The binder, a nanobody, covers a patch of helix and loop where basic side chains lie beside aromatic ones. The target is a bacterial GIY-YIG domain-containing protein, or possibly one domain of it. Every structure here is a prediction, and every effect on binding is computed from it rather than measured.

Target: MNKGLYILKIRLKEGQEIAVGALGSAYFPSGLYVYVGSAQKGLKARIKRHLARHKRLFWHIDYLLEKAEVIGIESLAGSKEKECVLSQKFCHSGGKVVMKGFGASDCSCPTHLYYLGHPSSE

Starting nanobody, numbered sequentially along its chain: QVKLEESGGGLVQAGGSLRLSCAASGSTISNFIVGWFRQAPGKEREFVADIYWSDGSTYYADSVKGRFTIYRDNYKNTVYLQMNSLKPEDTAVYYCNAGDSIIQREYWGQGTQVTVSS

Co-folded model of the target and the binder:
Amino acid sequence: MNKGLYILKIRLKEGQEIAVGALGSAYFPSGLYVYVGSAQKGLKARIKRHLARHKRLFWHIDYLLEKAEVIGIESLAGSKEKECVLSQKFCHSGGKVVMKGFGASDCSCPTHLYYLGHPSSE
Amino acid sequence: QVKLEESGGGLVQAGGSLRLSCAASGSTISNFIVGWFRQAPGKEREFVADIYWSDGSTYYADSVKGRFTIYRDNYKNTVYLQMNSLKPEDTAVYYCNAGDSIIQREYWGQGTQVTVSS
């Protein structure tokens, strides 16, 4: 069984307006984002689809990833319930909501995508 | 509650053909993407093909292009995968997969076995 939680670390190089399917459009500032998801089945296949550069736009995350780059992936053991807990950790750690409802399906979280700003460069 | 029911799997000789069906029930699927993944024993589940319900557009994995055809029947809410020129490496459990673009929810069928003997 390929099951668990995952975090996509995403970099948007240029701030821009992005239309996200039927959810609408919003301005996405440049910088780092995290996307929190889970899969009951096909975790690796879902992650592989997120990484594909050329795919049909369907999921909210597809519209962002057309403009942005996945720069890191973390997989964790856990249930769907823990997805919301993990997502709220980013909210409490200063993550900003750019678009309410992003990636949400059956969760009380305002979003599954958080903006973290710019990384510290050395 | 969306349910996906696959059928049409079985044993076939290399070079043969099979048609898989996936019947969707429990919701209007006009906003859905519906398709197929497969998983051979000990391997990762991999994408095969899908169809976007709203405009009928299709997409195929490179390994099946030209041999497999996905199509739909709007009246039956059913997606078909016509598999021609089957090879032993096509042996796998084939899973129907559907996504709802509005609520961002994904559904899986229980799978149907396809076995291609050489």
């Amino acid at each position: 069984m390929n099951k668990g939680l995952y975090i996509l670390k995403i970099r948007l190089k240029e701030g821009q307006e992005i239309a996200v399917g039927a959810l609408g459009s919003a301005y996405f500032p440049s910088g780092l984002y995290v996307y929190v998801g889970s899969a009951q089945k096909g975790l690796k296949a879902r992650i592989k689809r997120h990484l594909a550069r050329h795919k049909r736009l369907f999921w909210h995350i597809d519209y962002l990833l057309e403009k942005a780059e996945v720069i890191g992936i973390e997989s964790l053991a856990g249930s769907k319930e823990k997805e919301c807990v993990l997502s709220q950790k980013f909210c409490h750690s200063g993550g900003k909501v750019v678009m309410k409802g992003f990636g949400a399906s059956d969760c009380s979280c305002p979003t599954h995508l958080y903006y973290l700003g710019h990384p510290s460069s050395e | 509650q969306v349910k996906l029911e696959e059928s049409g799997g079985g044993l076939v000789q290399a070079g043969g053909s099979l048609r898989l069906s996936c019947a969707a029930s429990g919701s209007t699927i006009s906003n859905f993407i519906v398709g197929w993944f497969r998983q051979a024993p000990g391997k990762e589940r991999e994408f095969v093909a899908d169809i976007y319900w709203s405009d009928g557009s299709t997409y195929y994995a490179d390994s099946v292009k030209g041999r497999f055809t996905i199509y739909r029947d709007n009246y039956k809410n059913t997606v078909y995968l016509q598999m021609n020129s089957l090879k032993p490496e096509d042996t796998a459990v084939y899973y129907c997969n559907a996504g709802d673009s509005i609520i961002q929810r994904e559904y899986w069928g229980q799978g149907t076995q396809v076995t291609v003997s050489s």

Initially, the binder's Ile33 (CDR1), Tyr52 (CDR2) and Ser101 (CDR3) surround target Phe58, while its Ser57 hydrogen-bonds to target Arg56. In CDR3, Gln104 lies against the target's Trp59, His60 and Gly103, and Glu106 pairs with target Arg46. Framework residues Phe37, Glu44 and Trp108 meet the target's Ala45, Lys44 and Lys41, respectively. All mutations are in the binder, and this design is the first lead.

Q: What follows from mutating serine 57 to glutamate and aspartate 100 to leucine?

A: Predicted affinity is far lower. Ser57 was hydrogen-bonded to target Arg56, and Asp100, in CDR3, grazed target Phe58 and Trp59. Glutamate might seem a natural partner for arginine, but the mutant cannot be placed reliably, and either mutation could be responsible.

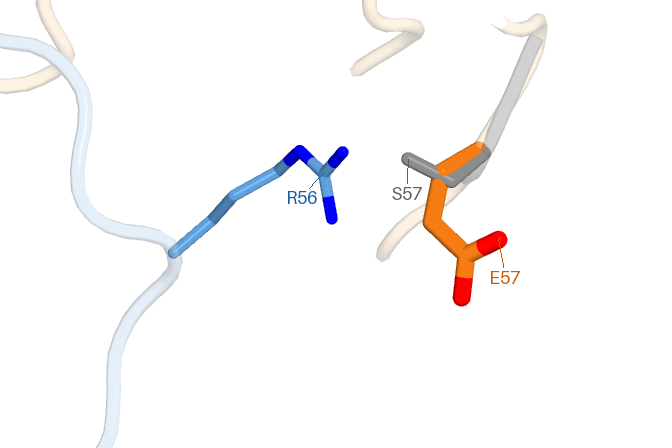
Serine 57 to glutamate near target Arg56, overlaid on the earlier pose, with the old side chain gray, the new one orange and target residues blue. Dashes in these pictures mark polar contacts in a single prediction; only those that persist from model to model count as bonds in the text.

Q: How does tyrosine 59 to isoleucine, in CDR2, fare?

A: It gives lower predicted affinity. Tyr59 only brushed target His54, and the mutant's position on the target is uncertain. Losing so faint a contact does not readily explain the drop.

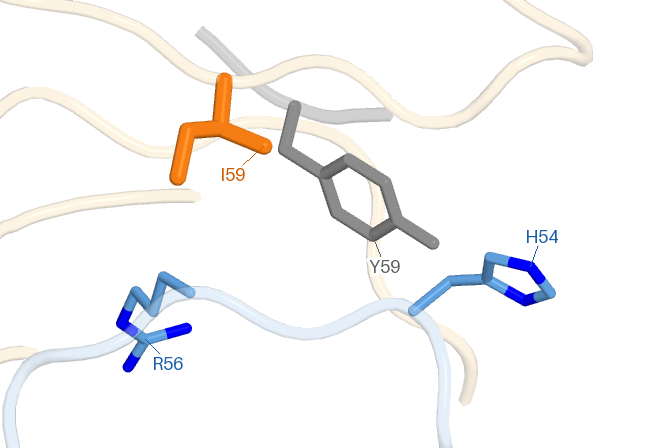
Tyrosine 59 to isoleucine, with target His54 and Arg56.

Q: Suppose CDR3 takes isoleucine 103 to asparagine and arginine 105 to asparagine. What happens?

A: Predicted affinity hardly moves. Ile103 skimmed target Ser105, and Arg105 skimmed target Trp59 and Asp106. The asparagines are just as peripheral, adding only faint contact with target Ala104 and Ser105. Both positions appear to tolerate a small polar residue. The starting design remains the current lead.

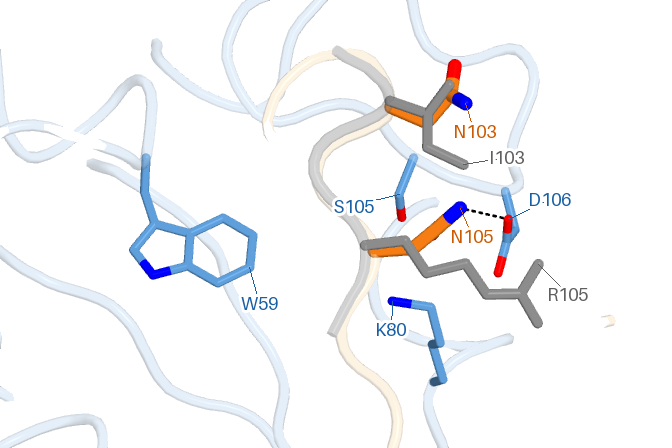
Arginine 105 to asparagine and isoleucine 103 to asparagine, with target Trp59, Lys80, Ser105 and Asp106.

Q: What about asparagine 31 to tryptophan with tyrosine 52 to lysine?

A: The mutant matches the current lead in predicted affinity and is not kept. Despite its size, Trp31 in CDR1 only grazes target Phe58, as asparagine did. Lys52 keeps tyrosine's contact with Phe58 and also lies against target Arg56, bringing like charges together. Binder Tyr59 gains contact with Arg56, while binder Phe37 leaves target Ala45. These gains and costs may cancel.

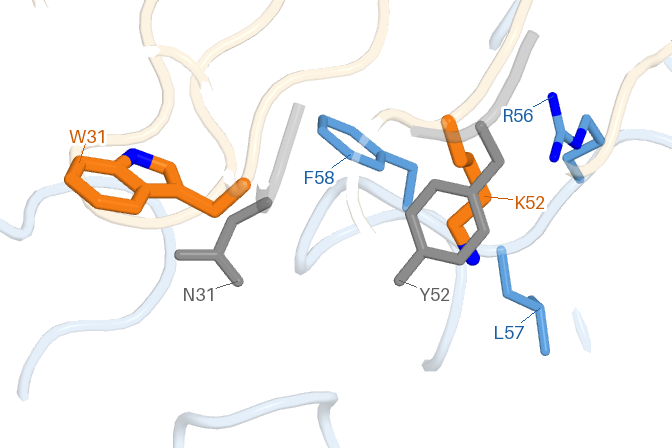
Tyrosine 52 to lysine and asparagine 31 to tryptophan, with target Arg56, Leu57 and Phe58.

Q: What does tyrosine 52 to leucine do?

A: Predicted affinity is higher, and this mutant becomes the current lead. Leucine rests on target Phe58 as tyrosine did, and binder Ile33 now reaches target Arg56. A smaller hydrophobic side chain may cover the phenyl ring while letting its neighbors settle closer.

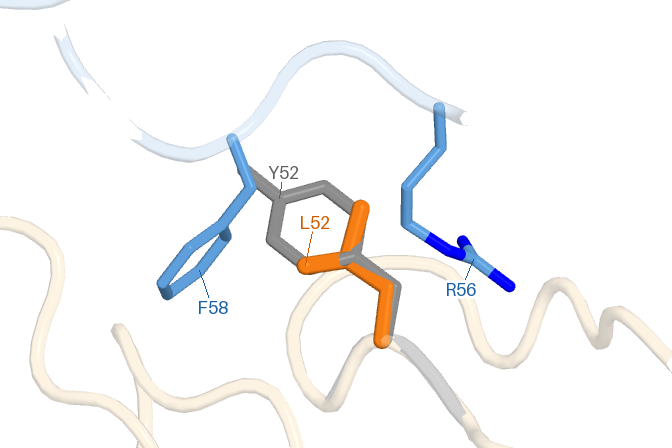
Tyrosine 52 to leucine, with target Arg56 and Phe58.

Q: With Leu52 in place, what comes of aspartate 100 to proline and arginine 105 to phenylalanine?

A: The pair yields much lower predicted affinity. Asp100 lightly touched target Phe58 and Trp59, and Arg105 lightly touched Trp59; the mutant has no dependable binding geometry. Proline restricts the backbone and could distort CDR3, although the phenylalanine cannot be cleared of blame.

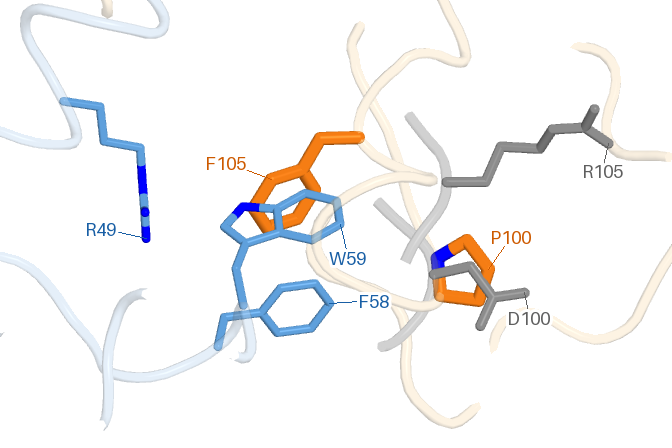
Arginine 105 to phenylalanine and aspartate 100 to proline, overlaid on the earlier pose, with target Arg49, Phe58 and Trp59.

Q: What results from tyrosine 59 to isoleucine together with isoleucine 103 to methionine?

A: Predicted affinity is higher, so both mutations enter the current lead. In the preceding lead, Tyr59 lay against target His54 and hydrogen-bonded to its backbone. Ile59 instead contacts target Arg56, whose long carbon stem can suit a hydrophobic partner. Met103, like isoleucine, only skims target Ala104 and Ser105. Ile59 alone lowered predicted affinity in the starting design, so its effect may depend on Leu52 or Met103, and neither new mutation can take sole credit.

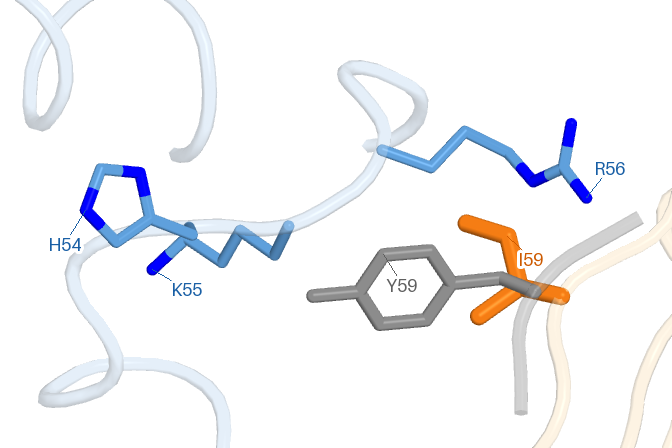
Tyrosine 59 to isoleucine, with target His54, Lys55 and Arg56.

Q: What is the effect of leucine 52 to tyrosine plus glycine 99 to alanine?

A: Predicted affinity falls far lower. Leu52 sat on target Phe58, and Gly99, in CDR3, lay at the edge of target Phe58 and Trp59. No trustworthy pose emerges for the mutant. Tyrosine was accommodated in the starting design, which casts suspicion on alanine's extra methyl group, but this mutant also undoes an earlier gain.

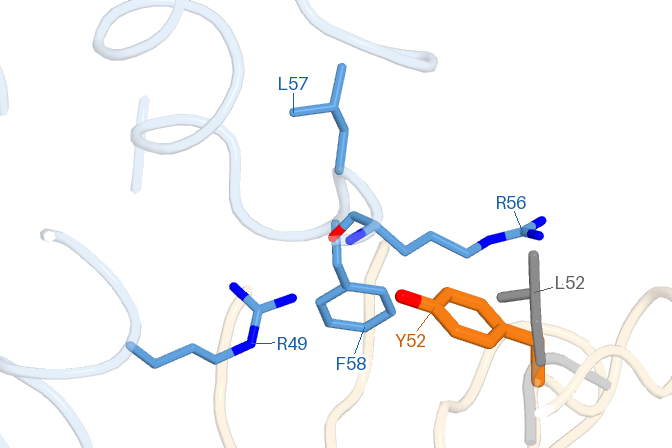
Leucine 52 to tyrosine, with target Arg49, Arg56, Leu57 and Phe58.

Q: How does leucine 52 to isoleucine compare?

A: Predicted affinity is lower than the current lead's. Ile52 keeps the contact with target Phe58 and adds one with target Arg56, but binder Ile33 loses its own contact with Arg56. Isoleucine branches closer to the backbone than leucine, so shape may matter here as well as hydrophobicity.

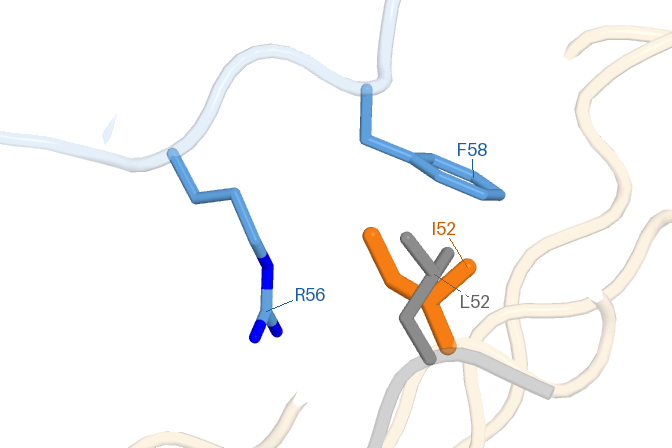
Leucine 52 to isoleucine, with target Arg56 and Phe58.

Q: What happens in CDR2 with aspartate 50 to arginine and isoleucine 59 to asparagine?

A: Far lower affinity is predicted. In the current lead, Asp50 forms a salt bridge with target Arg56, and Ile59 leans on the same residue. The mutant's placement is unresolved. Reversing the charge probably turns attraction into repulsion, while asparagine removes a hydrophobic partner; their separate costs are unknown.

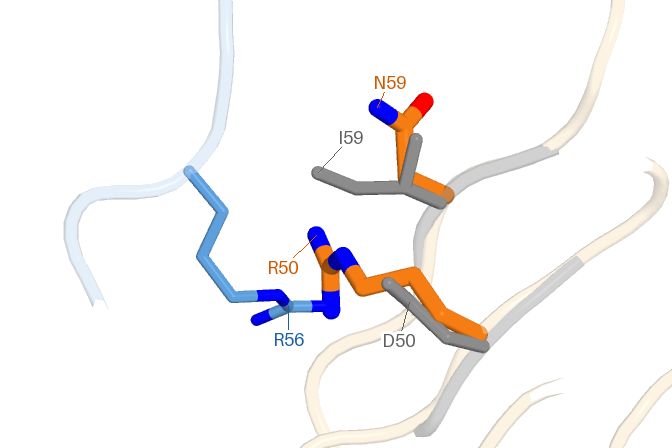
Aspartate 50 to arginine and isoleucine 59 to asparagine, overlaid on the earlier pose, with target Arg56.

Q: And aspartate 100 to glycine with glutamate 106 to aspartate?

A: Predicted affinity is much lower, and the binder adopts a different pose. Asp100 had bordered target Phe58 and Trp59, whereas the Gly100 backbone hydrogen-bonds to target Lys9. Glu106 had a salt bridge with target Arg46, whereas Asp106 finds no lasting partner. The shorter acid may fail to reach, or glycine may loosen CDR3.

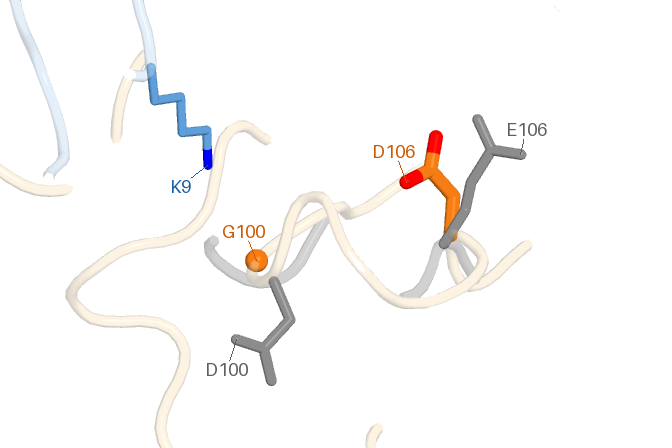
Glutamate 106 to aspartate and aspartate 100 to glycine, with the old binder overlaid on the new pose and target Lys9 drawn.

Q: What does glycine 99 to proline do?

A: This single mutation leaves predicted affinity far lower. Gly99 made only glancing contact with target Phe58 and Trp59, yet the mutant cannot be positioned with any certainty. Together with the alanine-containing mutant, this suggests that the position needs glycine's small size or backbone freedom.

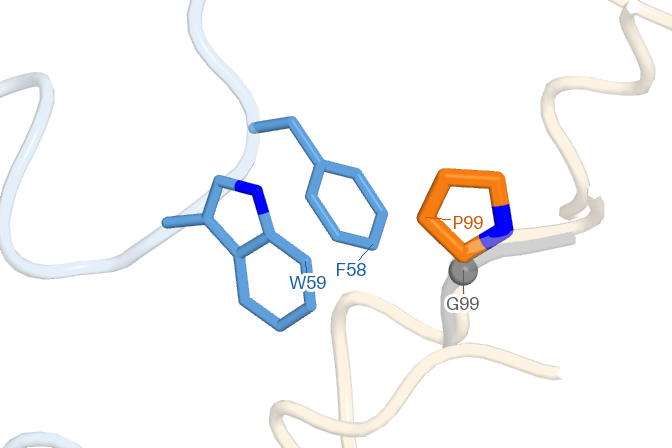
Glycine 99 to proline, with target Phe58 and Trp59.

Q: What changes with serine 101 to asparagine?

A: Predicted affinity is essentially unchanged. Asparagine lies against target Phe58 just as serine did, while binder Ser57 loses a backbone hydrogen bond to target Arg56. Either small polar residue seems to fit beside the ring, and the current lead stays.

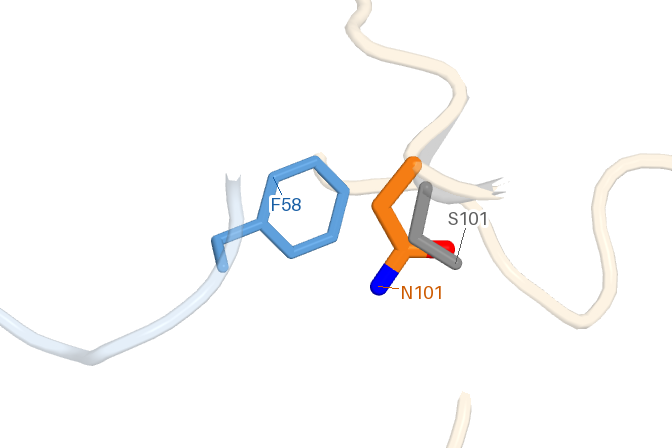
Serine 101 to asparagine, with target Phe58.

Q: How do leucine 52 to valine and glutamate 106 to histidine fare together?

A: The prediction is for far lower affinity, with no well-defined pose. Leu52 covered target Phe58, and Glu106 paired with target Arg46. Valine is shorter than leucine and branches like isoleucine, while histidine lacks the negative charge for that salt bridge. Either loss could contribute.

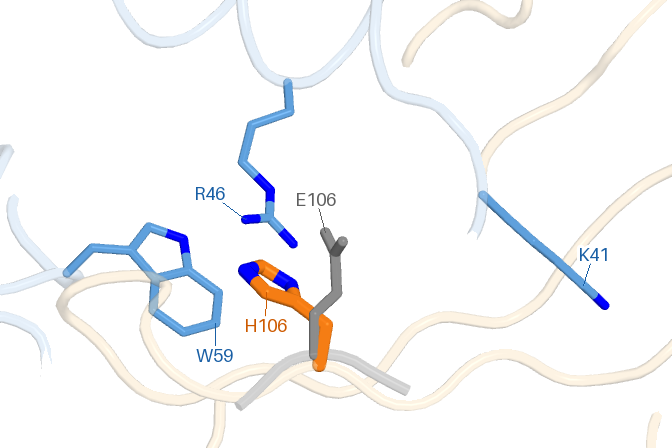
Glutamate 106 to histidine, overlaid on the earlier pose, with target Lys41, Arg46 and Trp59.

Q: What follows from aspartate 50 to glutamate?

A: Predicted affinity stays level, and the current lead keeps Asp50. Glutamate preserves the salt bridge with target Arg56, suggesting that charge matters more here than exact length.

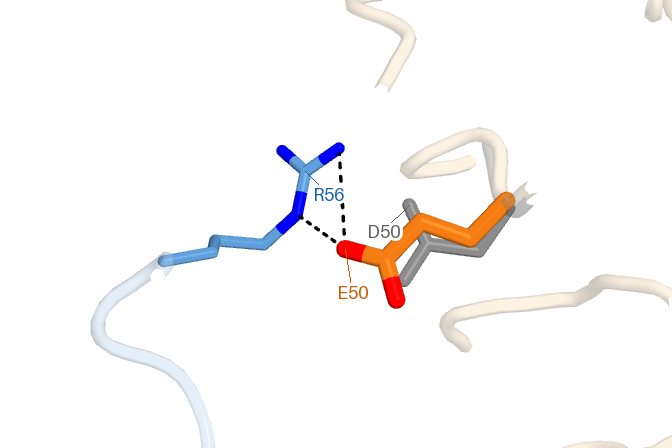
Aspartate 50 to glutamate, with target Arg56.

Q: What comes of isoleucine 33 to methionine with serine 101 to asparagine?

A: Predicted affinity is higher, and both mutations are kept. Met33 contacts target Arg56 and Phe58, as isoleucine did, and Asn101 retains serine's contact with Phe58. Elsewhere, binder Arg105 moves away from the like-charged target Lys80, and binder Gly109 loses a backbone hydrogen bond to target Lys41. Since Asn101 alone made no difference, methionine probably drives the gain, alone or in combination. Its flexible chain may fit more snugly, though its partners are unchanged.

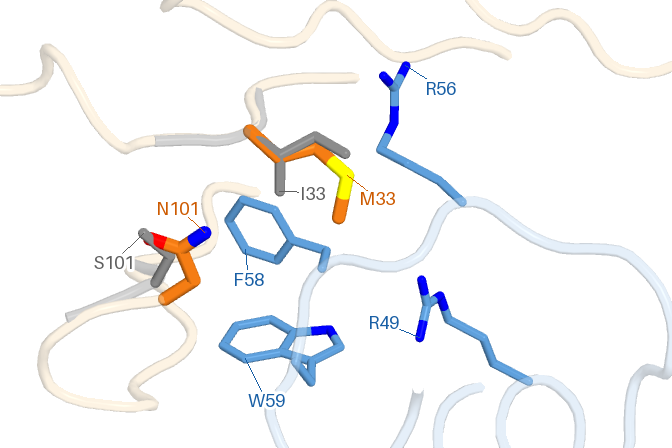
Isoleucine 33 to methionine and serine 101 to asparagine, with target Arg49, Arg56, Phe58 and Trp59.

This mutant is the best design overall, with a confidently modelled interface and far higher predicted affinity than the start. It carries Met33, Leu52, Ile59, Asn101 and Met103.

Final nanobody: QVKLEESGGGLVQAGGSLRLSCAASGSTISNFMVGWFRQAPGKEREFVADILWSDGSTIYADSVKGRFTIYRDNYKNTVYLQMNSLKPEDTAVYYCNAGDNIMQREYWGQGTQVTVSS

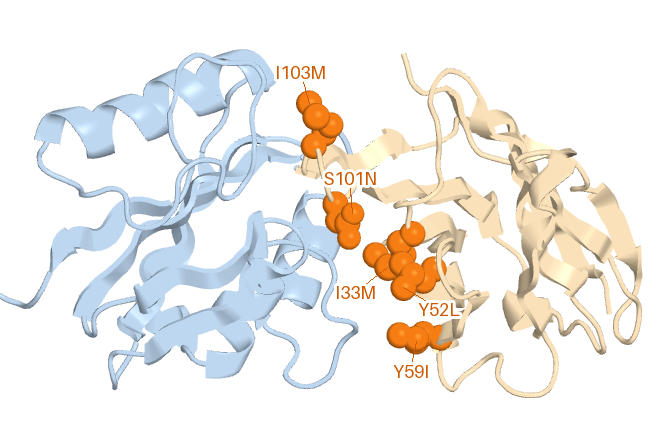
The whole final complex, with the target pale blue, the binder pale orange and side chains that differ from the start as orange spheres.

The predictions favor a binder that encloses the target's Arg56 and Phe58. On the binder, that means methionine at 33 and leucine at 52 against both residues, a small polar side chain at 101 beside Phe58, and an acid of either length at 50 facing Arg56. Ser57 adds hydrogen bonding to Arg56, and Ile59 adds hydrophobic contact, though it is favored only alongside Leu52 and Met103.

Around this core, the favored design keeps Glu106 paired with target Arg46 and Gln104 hydrogen-bonded to target His60. Its Phe37, Glu44 and Trp108 rest on the target's Ala45, Lys44 and Lys41, although these three and Gln104 were never varied. Binder positions 31, 103 and 105 appear more tolerant.

The predictions argue against isoleucine at binder position 52 and proline at 99. They also caution against arginine at 50 and against replacing Asp100 or Glu106, though those changes were tested only in pairs. Gly99 and Asp100 seem worth preserving despite their light contact with the target, perhaps because they shape CDR3.